Client: The target is mitochondrial glutaredoxin-2 from Entelegynae: MGGSASSSSPKLLYTVERNRINDLITKNCVVIFSKTQCVYCRKVKKLLTESSVSFLSIELDKREDGTNLQNALHEITGARTVPRVFINKECVGGASDVEKLQKENKLMEKIEMCGNKL

The starting nanobody, numbered sequentially along its chain, is: QVQLVESGGGLVQAGGSLRLSCAVSGRTSSTNRMGWFRQAPGKEREFVATINGLTDSTLYADSVKGRFTISRDTAKNMVFLQMNSLKIEDTALYYCAVQRYLILSRARLVSAVDYWGQGTQVTVSS

Consultant: All structures and outcomes here come from a predictive model rather than measurement, so real binding may differ.

Client: What does the first step, L54K+L104E, do?

Consultant: Predicted affinity is far lower, so the starting design remains the template, our best so far. Binder Leu54 rests on target Arg18 and Asn22, while Leu104 lies against target Glu90 and shares a backbone hydrogen bond with Cys91 beside it. With both leucines replaced by charged residues, no reliable pose emerges. Repulsion from Glu90 is plausible, but either mutation could be responsible.

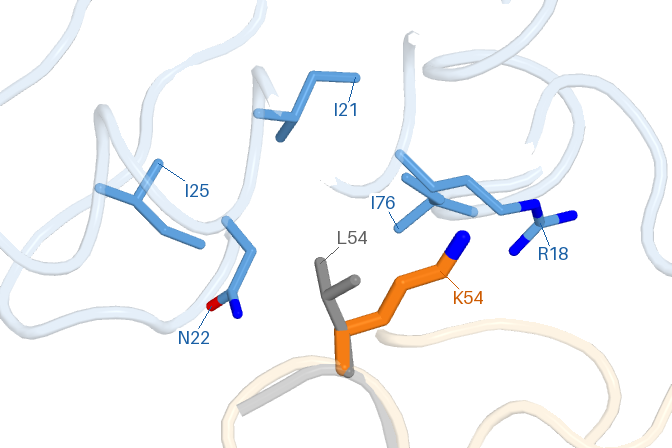
L54K is overlaid on the earlier pose near target Arg18, Asn22 and Ile76, with the old side chain gray, the new one orange and target residues blue. Throughout, dashed lines are the polar contacts of just the one model drawn; the discussion ignores those that don't recur across predictions.

Client: What about V110P in CDR3?

Consultant: The modelled interface improves, and this becomes the template. Neither valine nor proline keeps contact with the target. Elsewhere, binder Asn52 gains a hydrogen bond to the backbone of target Lys89, Ser57 settles against that lysine, and Leu54 reaches target Ile76. Proline may help indirectly by restricting the loop's shape.

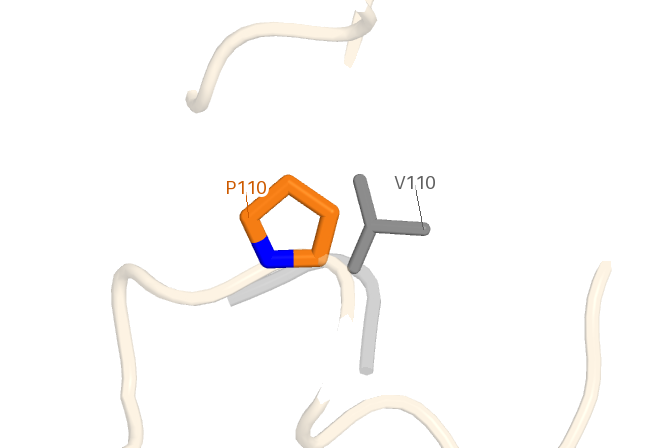
V110P is shown, with no target residue close enough to draw.

Client: And S29G+N52R+L104S?

Consultant: Predicted affinity is much lower, with no dependable pose. In the template, Ser29 only grazes target Lys11, but Asn52 hydrogen-bonds to target Lys89 and Glu90, and Leu104 lies against target Glu90 and Lys110. A bulky arginine and a small serine could disrupt those two sites, though their effects cannot be separated.

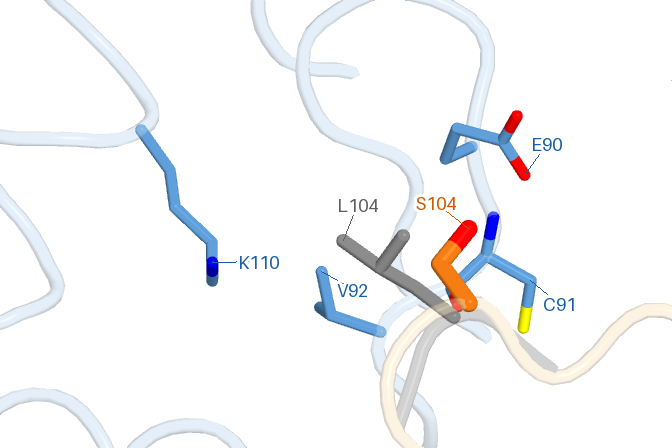
L104S is overlaid on the earlier pose beside target Glu90, Cys91, Val92 and Lys110.

Client: How does S29W+N32Q+L54N fare?

Consultant: The modelled interface deteriorates sharply, leaving the binder's placement uncertain. The template's Asn32, in CDR1, hydrogen-bonds to target Arg18 and the Glu75 backbone, and longer glutamine may not fit that spacing. Asparagine at 54 also gives up a hydrophobic side chain against the target's helices. No single mutation can be blamed.

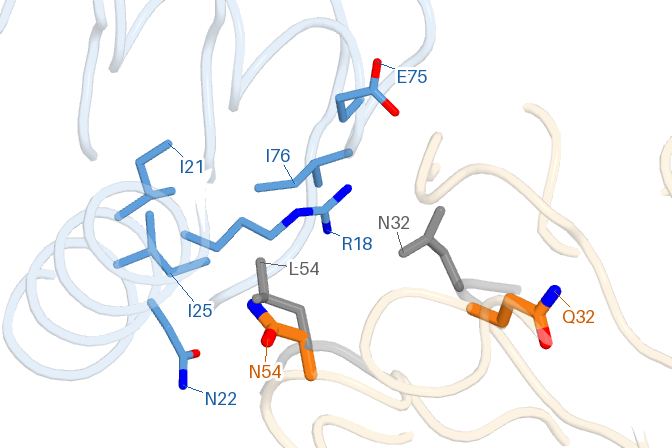
L54N and N32Q are shown with target Arg18, Asn22, Glu75 and Ile76.

Client: What happens with L102P?

Consultant: Far lower predicted affinity follows, and no convincing pose. Binder Leu102 presses on target Ile76, and their backbones share a hydrogen bond. Proline lacks an amide hydrogen and constrains the backbone, so it probably disturbs that pairing as well as the packing.

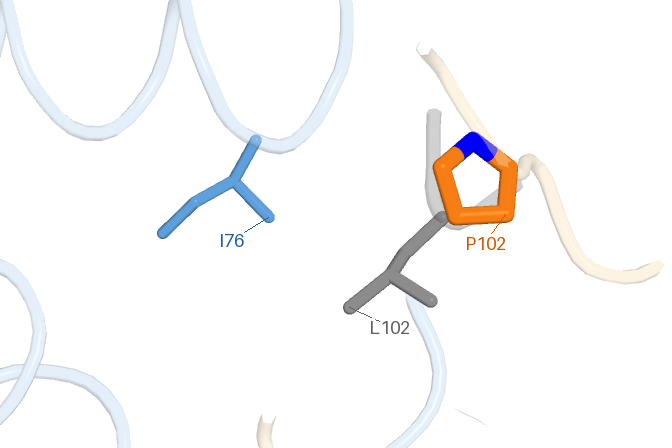
L102P is shown beside target Ile76.

Client: And L104N?

Consultant: Predicted affinity is lower. Asparagine keeps the contact with target Glu90 and the backbone bond to Cys91, and it hydrogen-bonds to target Lys110 where leucine lies against it. The new bond apparently does not make up for leucine's packing along the carbon portions of those charged side chains.

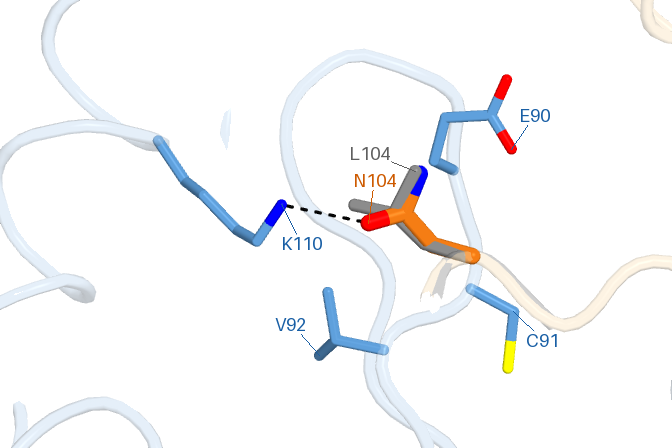
L104N is shown among target Glu90, Cys91, Val92 and Lys110.

Client: What does S30V do?

Consultant: Predicted affinity is about the same, so the template keeps serine. Neither side chain at this CDR1 position holds a consistent target contact, which fits the neutral result.

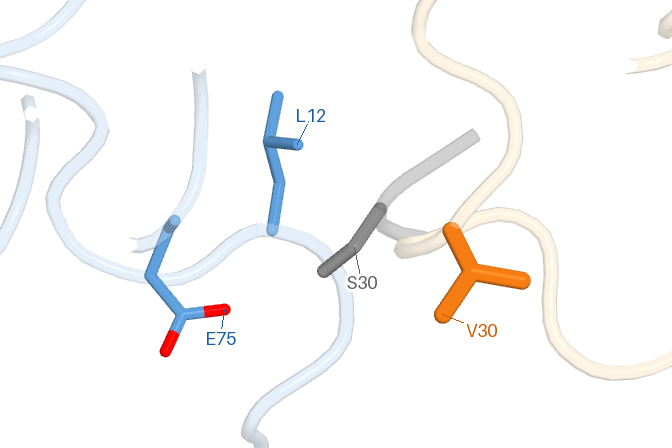
S30V is shown with target Leu12 and Glu75.

Client: How about its neighbours, S29F+T31I?

Consultant: This step gives higher predicted affinity, and both mutations join the template. Binder position 29 trades a faint contact with target Lys11 for one with Glu75, while position 31 still has no stable partner. Nearby, binder Asn32 gains packing on target Ile76 and a hydrogen bond to its backbone. CDR1 may sit more favorably, but neither mutation can be credited alone.

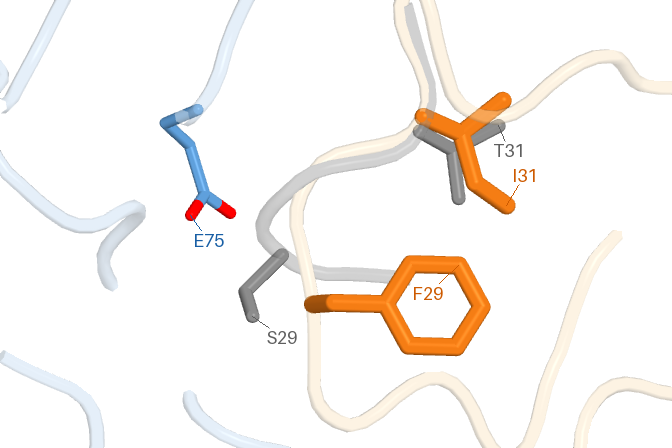
S29F+T31I is shown near target Glu75, with the old binder overlaid on the new pose.

Client: What comes of Y101R?

Consultant: The modelled interface deteriorates. Binder Tyr101 covers target Glu75, Thr77 and Gly78. Arginine retains only the latter two, despite a charge that might attract the glutamate, and binder Leu54 loses contact with target Ile76. A broad ring seems to suit this surface better than a flexible charged chain.

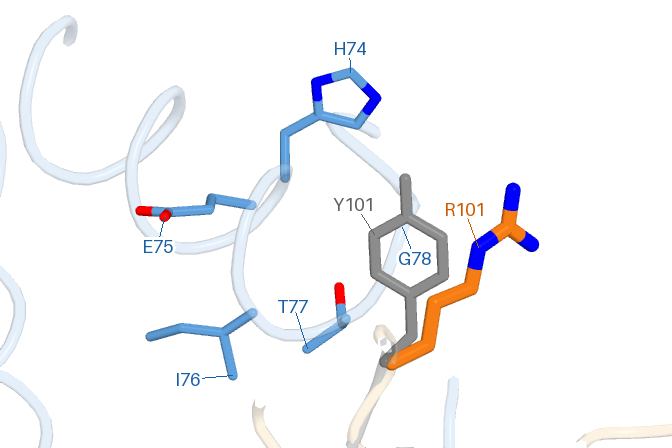
Y101R is shown along target residues His74 to Gly78.

Client: And R100K?

Consultant: It leaves predicted affinity essentially unchanged and is not kept. Both positively charged side chains merely brush target Glu75 and Ile76. Binder Asn32 loses its contacts with Ile76 at no evident cost, which cautions against using them to explain the gain from S29F+T31I.

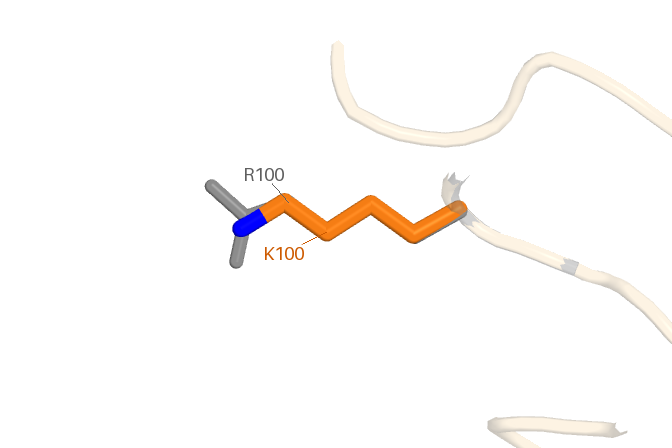
R100K is shown, with no target residue within drawing range.

Client: What does L104E do by itself?

Consultant: Predicted affinity is far lower, and the binder has no trustworthy placement. A negative charge replaces the leucine lying against target Glu90 and Lys110. Lost hydrophobic packing and repulsion from Glu90 could explain why it fares worse than neutral asparagine.

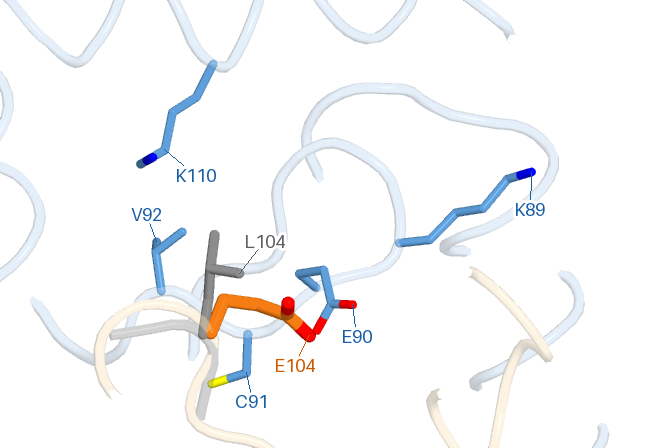
L104E is overlaid on the earlier pose near target Lys89, Glu90, Cys91 and Lys110.

Client: And L54E+Y101A?

Consultant: The modelled interface deteriorates severely, with no clear pose. Glutamate brings charge to where binder Leu54 meets target Arg18, Asn22 and Ile76, and alanine removes the ring covering target Glu75, Thr77 and Gly78. Either could do the harm, and any attraction to Arg18 appears insufficient to offset it.

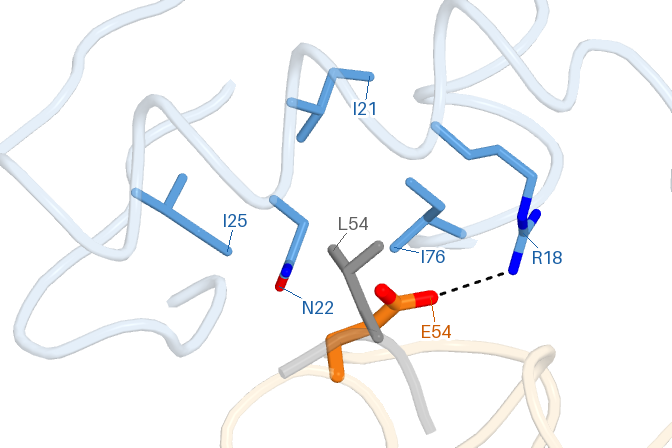
L54E is shown with target Arg18, Ile21, Asn22, Ile25 and Ile76.

Client: How does N32Y+L54I+Y101F turn out?

Consultant: Much lower predicted affinity results, without a pose firm enough to interpret. Tyrosine adds bulk where binder Asn32 bonds to target Arg18, Glu75 and Ile76. Isoleucine branches closer to the backbone than Leu54, and phenylalanine drops the hydroxyl of Tyr101. Those two look conservative, but this step cannot clear either.

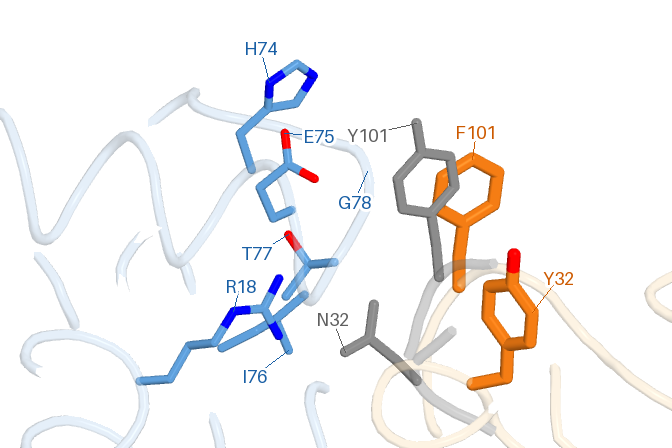
Y101F and N32Y are shown with target Arg18 and His74 to Gly78.

Client: What about F29D+Y101G?

Consultant: The modelled interface deteriorates greatly. Binder position 29 shifts from skimming target Glu75 to skimming Leu12 and Leu13, and Gly101 only grazes target Ile76, Thr77 and Gly78. Binder Asn52 gains a hydrogen bond to target Glu90, while Asn32 loses one to target Ile76. Losing the tyrosine's packing is a likely cause, though aspartate may contribute.

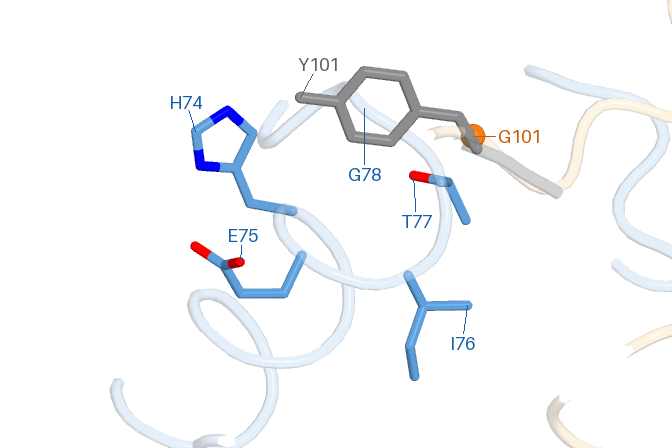
Y101G is shown beside target residues His74 to Gly78.

Client: And N32F+R33Y+I103L?

Consultant: Predicted affinity is higher, and all three enter the template. Binder Phe32 replaces asparagine's hydrogen bonds with a ring lying on target Arg18 and Ile76. Tyr33 hydrogen-bonds to target Glu90 in place of arginine's salt bridge, and binder Asn52 also gains a bond to that glutamate. Position 103 moves its packing from target Thr77 to Cys91. The gain belongs to the combination, though it suggests that a ring at 32 alone does not explain the result of N32Y+L54I+Y101F.

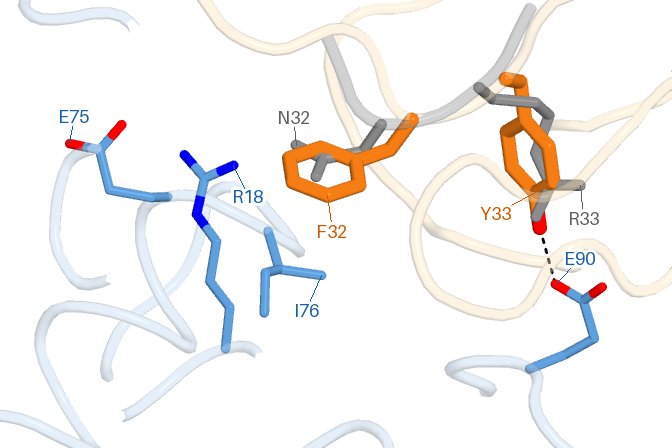
N32F and R33Y are shown with target Arg18, Glu75, Ile76 and Glu90.

Client: Which design is best overall?

Consultant: The one carrying S29F+T31I+N32F+R33Y+I103L+V110P, with a confidently modelled interface and far higher predicted affinity than the start: QVQLVESGGGLVQAGGSLRLSCAVSGRTFSIFYMGWFRQAPGKEREFVATINGLTDSTLYADSVKGRFTISRDTAKNMVFLQMNSLKIEDTALYYCAVQRYLLLSRARLPSAVDYWGQGTQVTVSS

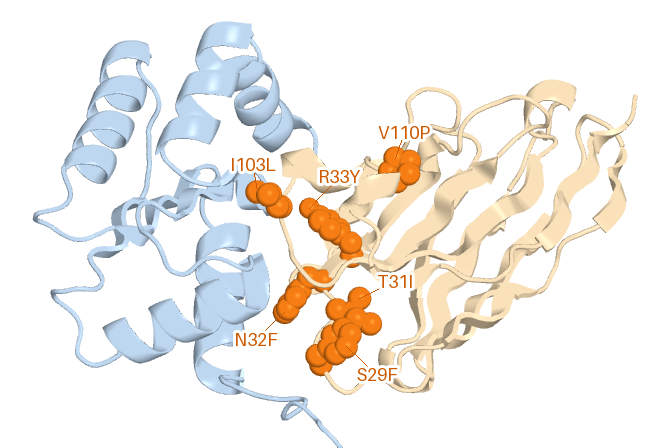
The whole final complex shows the target pale blue, the binder pale orange and side chains that differ from the start as orange spheres.

Client: So what does this target want from a binder?

Consultant: The predictions favor hydrophobic and aromatic packing around target Ile76. On the binder, that means Phe32 and Leu54, which both also meet target Arg18, and Tyr101 across target Glu75, Thr77 and Gly78. In CDR3, Leu102 and Leu104 combine packing with backbone bonds to target Ile76 and Cys91, and Leu103 also rests on that cysteine.

Target Glu90 is well served by neutral hydrogen-bond donors, binder Tyr33 and Asn52, while binder Thr55 and Ser57 lie against target Lys89. Pro110 and the Phe29 and Ile31 pair are favored despite little direct contact.

The predictions argue against proline at 102, asparagine or especially glutamate at 104, and arginine at 101. Replacing Leu54 or Asn52, or shrinking Tyr101, also looks risky, although that evidence comes only from combined mutations.